Scientist: How does a small helical protein grip a site where exposed aromatic side chains lie among charged ones? That is the problem posed by alpha-ribazole phosphatase from Urinicoccus.

The target is MKISLIRHGQSQANVEGVYASIDTPLTSLGQESLKFLAQKPPQGDLYVSPAKRAIQTAEGIFSRPGKIEDRLLEISYGALEGLTFSQSQDSYPQEVKTWLENPFDNGPPQGESIKQLLDRVEDLLHSWIQKDHDVVAVTHEGVIRAFLALAVGKKESYFNFFIENASLSSLRVEGGFTQILQINYK

The starting 68-residue minibinder is NEMAEILFAFIHRYLKNPGFDLDDALKQMRRQARSYGLSEKEAEELVDAFIKLYEEKKKKKKEEEEEK

Colleague: It has to cover the greasy surfaces while satisfying nearby polar groups. Every structure and binding outcome here comes from computation, not measurement. Initially, the binder's first helix lies against target Y19, F85, W99, L100 and F159, while its second reaches target F162 and its third F85.

Scientist: Each substitution is on the binder and is compared with the reference, the best design so far. Is A4Q+F8M, in the first helix, predicted to strengthen or weaken binding?

Colleague: Predicted to strengthen it, so this becomes the reference. Q4 keeps alanine's contacts with target Y19 and F85 and also reaches W99. M8 touches the same target residues as phenylalanine: W99, L100, P103 and F159. A flexible chain may fit there better, though this variant cannot separate the two effects.

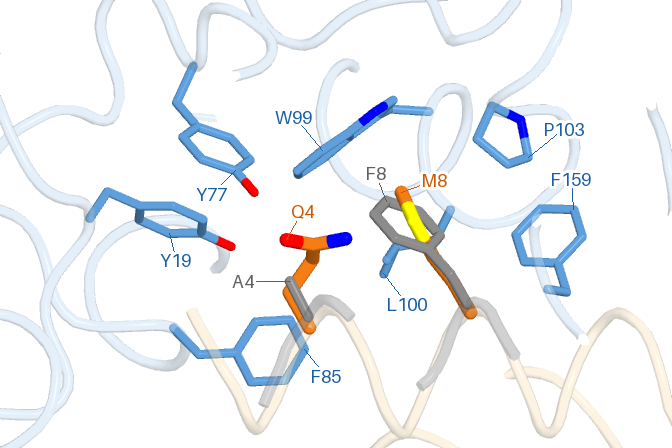
A4Q+F8M near target Y19, F85, W99 and F159, with old side chains gray, new ones orange and target residues blue. Throughout, dashed lines are the polar contacts of just the one model drawn; the text counts only contacts that most of the models share.

Scientist: How does E5D+M8I, in the same helix, change binding?

Colleague: It is predicted to erode binding severely, leaving no reliable bound arrangement. In the reference, E5 hydrogen-bonds to target Y77 and forms a salt bridge with R145. Shorter aspartate might miss those partners, or branched isoleucine might fit poorly in methionine's place.

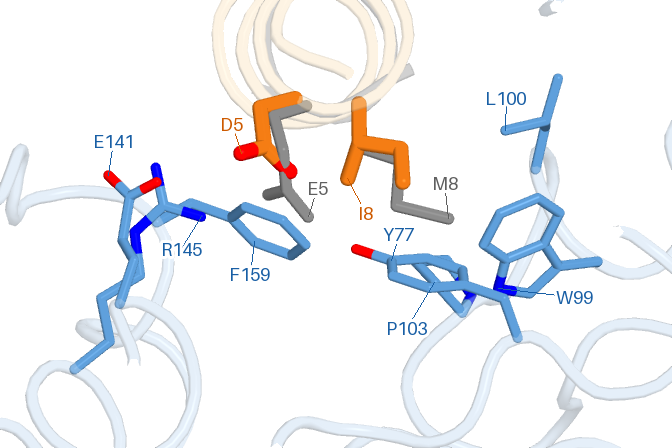
E5D+M8I with target Y77, W99, R145 and F159.

Scientist: Is Y36R, in the second helix, harmful or helpful?

Colleague: Helpful, by prediction, and it is carried forward. Both side chains rest against target F162, so the contacts do not explain the gain. Arginine's positive charge may suit the nearby target E141.

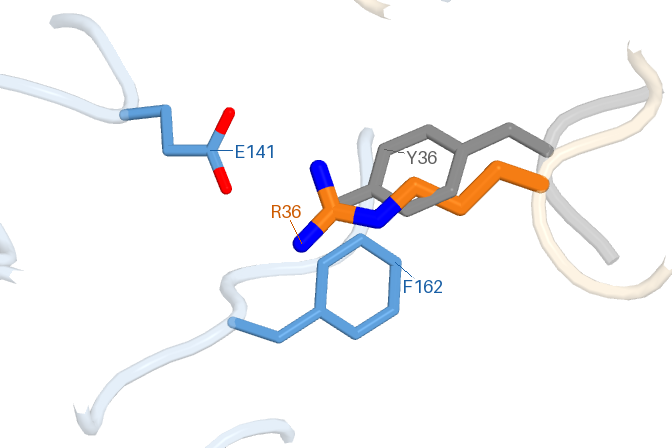
Y36R with target E141 and F162.

Scientist: Should A9I+I11S, in the first helix, strengthen or weaken binding?

Colleague: It is predicted to weaken it. A9 sits against target F159, whereas isoleucine only grazes F159 and R145. Serine gives up the contact of I11 with target L100. Either loss of nonpolar packing could be responsible.

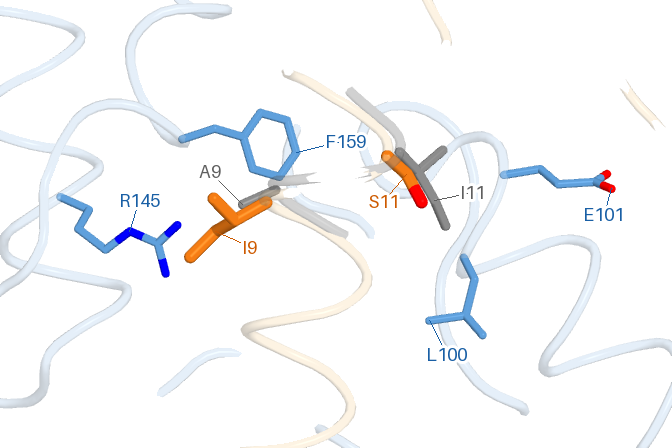
A9I+I11S with target L100, R145 and F159.

Scientist: What does L15F, further along that helix, do?

Colleague: It boosts predicted binding and joins the reference. Neither side chain makes lasting contact with the target, so any explanation is indirect, perhaps better packing within the binder.

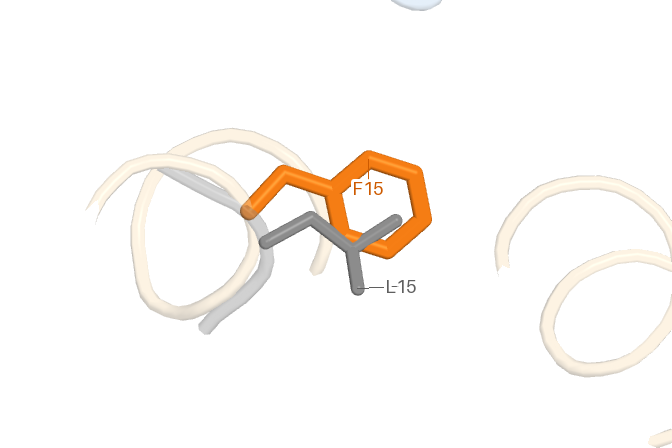
L15F, with no target residue close enough to show.

Scientist: Does Q4L, in the first helix, hurt or help?

Colleague: It is predicted to hurt badly. Leucine keeps target Y19 and W99 but trades F85 for Y77, and binder L53 loses its contact with target K97. Glutamine's longer reach and polar tip may suit this aromatic cluster better than a branched hydrocarbon.

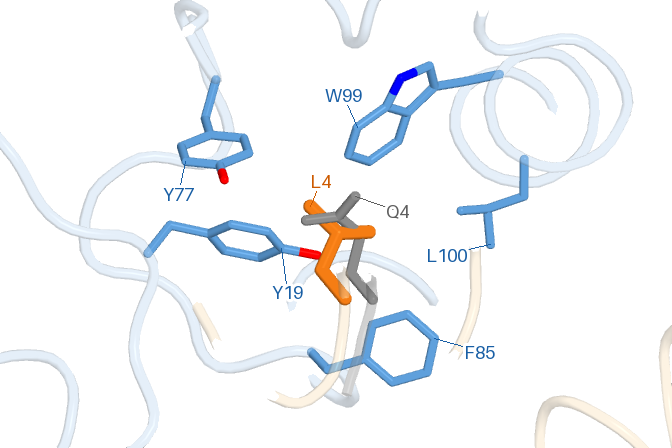
Q4L with target Y19, Y77, F85 and W99.

Scientist: Would N1E+Q4D+R36N+E56D, spread across the binder, strengthen or weaken binding?

Colleague: It is predicted to weaken it greatly. At the binder's tip, E1 loses asparagine's packing on target Y19 and its hydrogen bond to the G17 backbone. D4 keeps its aromatic neighbours and hydrogen-bonds to Y19, and D56 settles against target K97. N36 loses the salt bridge that R36 makes with target E141 in this reference. Binder E5 also lies near target E74 and E141, so excess negative charge is a plausible cause.

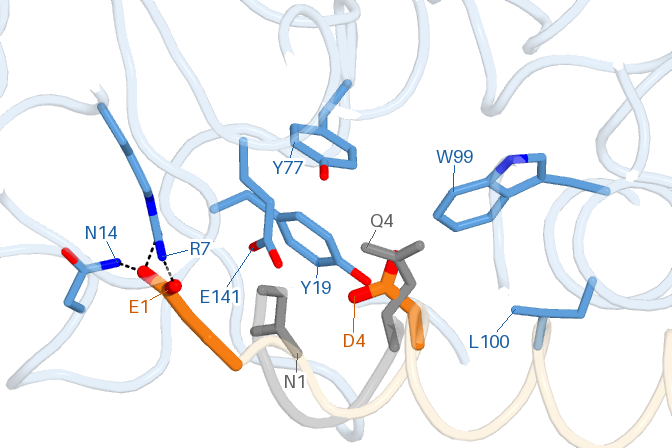
The N1E and Q4D substitutions with target R7, N14, Y19 and W99.

Scientist: What is the effect of K16N+L53N, in a loop and the third helix?

Colleague: It sharply erodes predicted binding. Position 16 has no stable target contact either way. L53 lies against target K97, probably along its hydrocarbon stem, while asparagine only brushes L100. Binder H12 also stops packing against target E156. Lost packing may matter, but neither substitution is isolated.

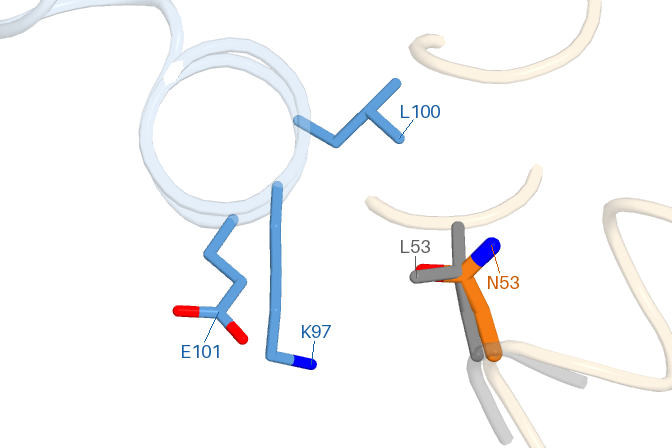
The L53N substitution with target K97, L100 and E101.

Scientist: Is L53Y alone harmful or helpful?

Colleague: Harmful, the predictions say. Tyrosine keeps target K97 and adds L100 and E101, but binder L7 loses L100, and binder E56 sits near the like-charged E101, despite pairing with K97. The larger ring may disturb its neighbours.

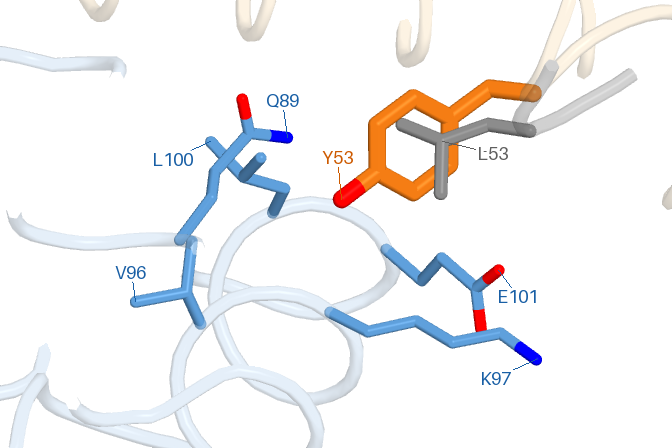
L53Y with target K97, L100 and E101.

Scientist: Is N1L+A9L+R36I+E45N, touching the tip and all three helices, expected to strengthen or weaken binding?

Colleague: To weaken it, by a wide predicted margin. L1 spreads over target G17, V18, Y19 and F85 but loses the backbone hydrogen bond. L9 meets target F159 more fully, and position 45 still just skims target S86. I36 loses both target E141 and F162. The added hydrophobic contact apparently cannot offset the lost interactions.

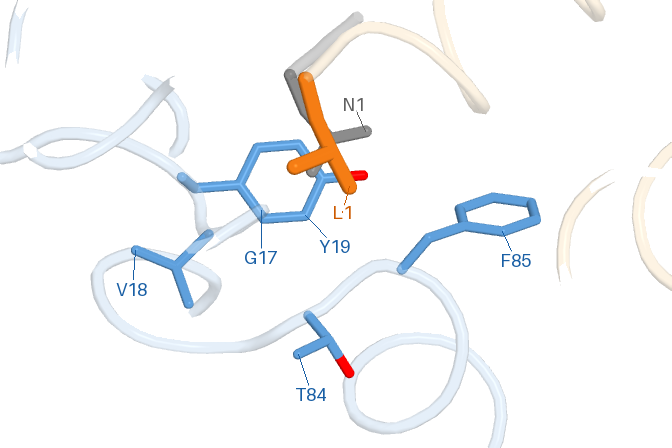
The N1L substitution with target G17, V18, Y19 and F85.

Scientist: How does E2P, at the start of the first helix, affect binding?

Colleague: It erodes predicted binding. E2 forms a salt bridge with target R7, although it is also near E141. Proline holds no target contact, and binder E5 loses Y77 and R145, which suggests that the local polar network is disrupted.

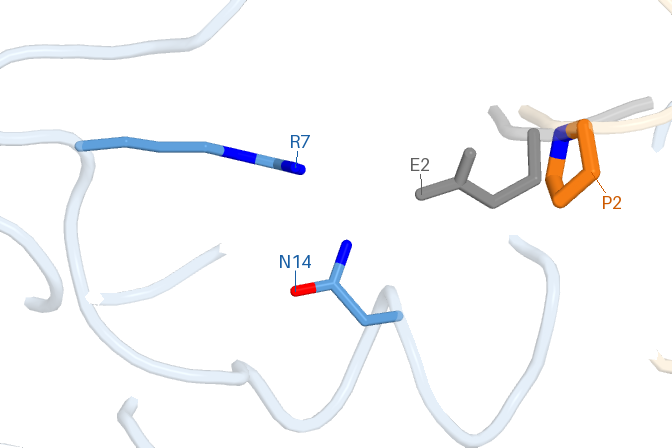
E2P with target R7 and N14.

Scientist: And is N1P, just before that helix, harmful or helpful?

Colleague: Neither; predicted binding stays about the same, and the reference stands. Proline loses the hydrogen bond to target G17 but nestles against G17, V18 and Y19, while binder Q4 gains a hydrogen bond to Y19. These changes may cancel.

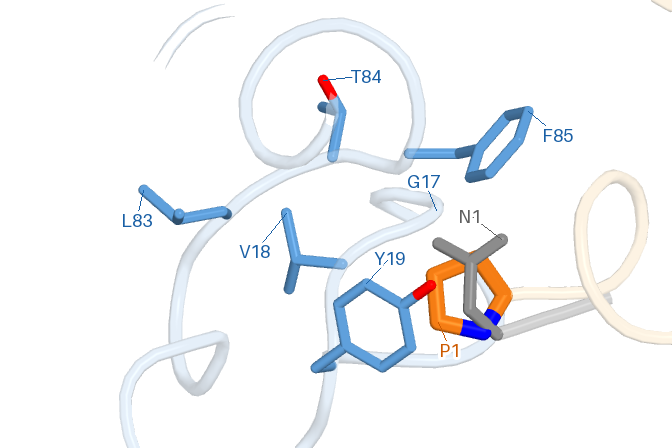
N1P with target G17, V18 and Y19.

Scientist: Does K16P+L53A, in the loop and third helix, strengthen or weaken binding?

Colleague: It is predicted to weaken it. Position 16 stays off the target, alanine no longer reaches target K97, and binder I11 loses L100. Leucine may be the best-fitting size at 53, though proline could also distort the loop.

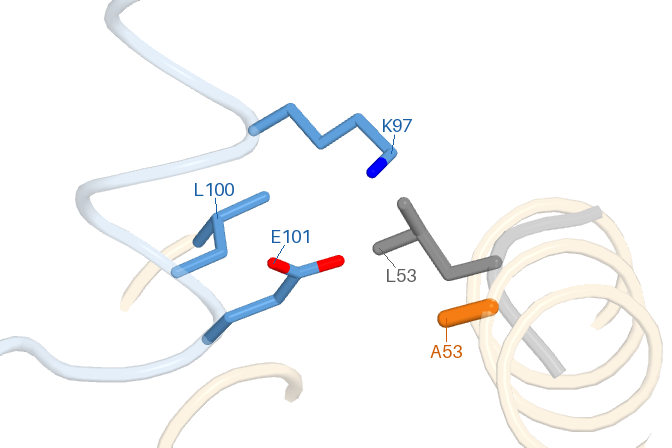
The L53A substitution with target K97, L100 and E101.

Scientist: What does M3V+E5N+E44Q+A49T do, across the first and third helices?

Colleague: It boosts predicted binding and becomes the reference. N5 exchanges glutamate's bonds to target Y77 and R145 for hydrogen bonds to E141 and R145. A neutral amide can partner both charges, which may help. V3 and T49 keep their predecessors' contact with target F85, and position 44 stays off the target. Binder E45 gains packing on F85 and S86 and a hydrogen bond to the S86 backbone. No single substitution can take the credit.

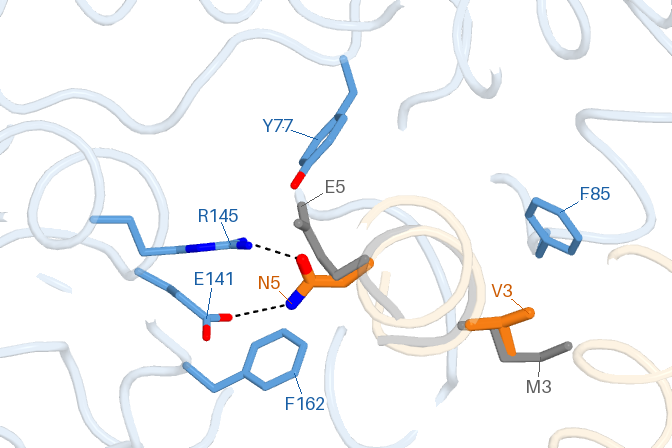
The E5N and M3V substitutions with target Y77, F85, E141 and R145.

Scientist: Is M8F, restoring the original residue, harmful or helpful?

Colleague: Very harmful, by prediction. Phenylalanine touches the same target patch, but binder Q4 loses Y19, A9 loses F159, and H12 loses its hydrogen bond to the E156 backbone. The rigid ring seems to stop the helix from seating properly.

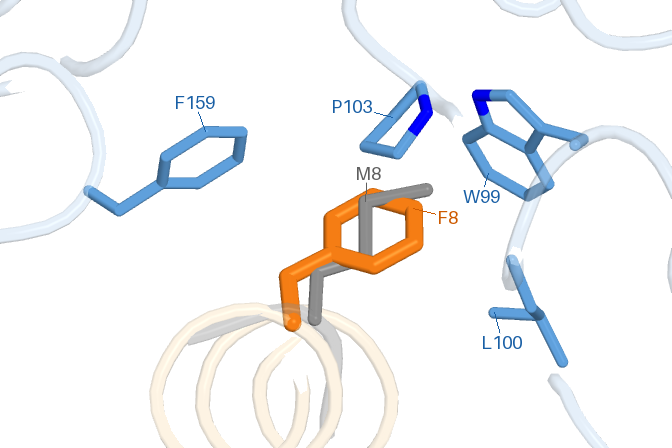
M8F with target W99, L100, P103 and F159.

Scientist: Which design comes out best overall?

Colleague: The one carrying M3V+A4Q+E5N+F8M+L15F+Y36R+E44Q+A49T. It has a confidently modelled interface and is predicted to bind far better than the start.

Its sequence is NEVQNILMAFIHRYFKNPGFDLDDALKQMRRQARSRGLSEKEAQELVDTFIKLYEEKKKKKKEEEEEK

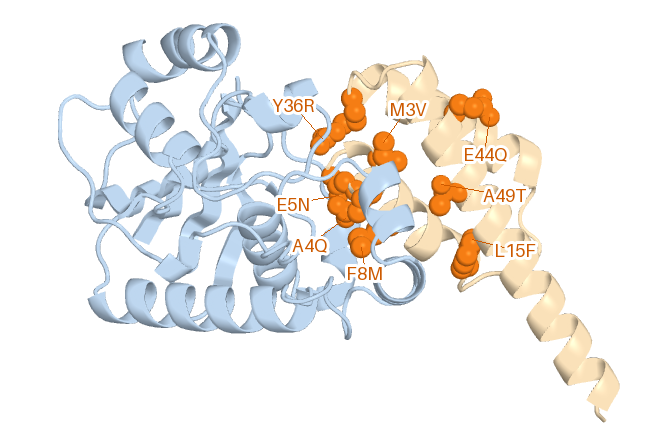
The final complex, with the target pale blue, the binder pale orange and side chains that differ from the start as orange spheres.

Scientist: So what does this target want from a binder?

Colleague: The predictions favor a first helix with flexible methionine at 8 against target W99, L100, P103 and F159, and glutamine at 4 among Y19, F85 and W99. Binder L7 and I11 cover target L100, V3 and T49 flank F85, and H12 bonds to the E156 backbone. Around target E141 and R145, they favor arginine at 36 and, less certainly, neutral asparagine at 5. They also favor leucine at 53 beside target K97, and phenylalanine at 15 away from the interface.

They disfavor phenylalanine at 8, leucine at 4, proline at 2 and tyrosine at 53, and probably extra negative charge near target E141. Extra hydrophobic bulk is not predicted to pay when it costs neighbouring residues their contacts.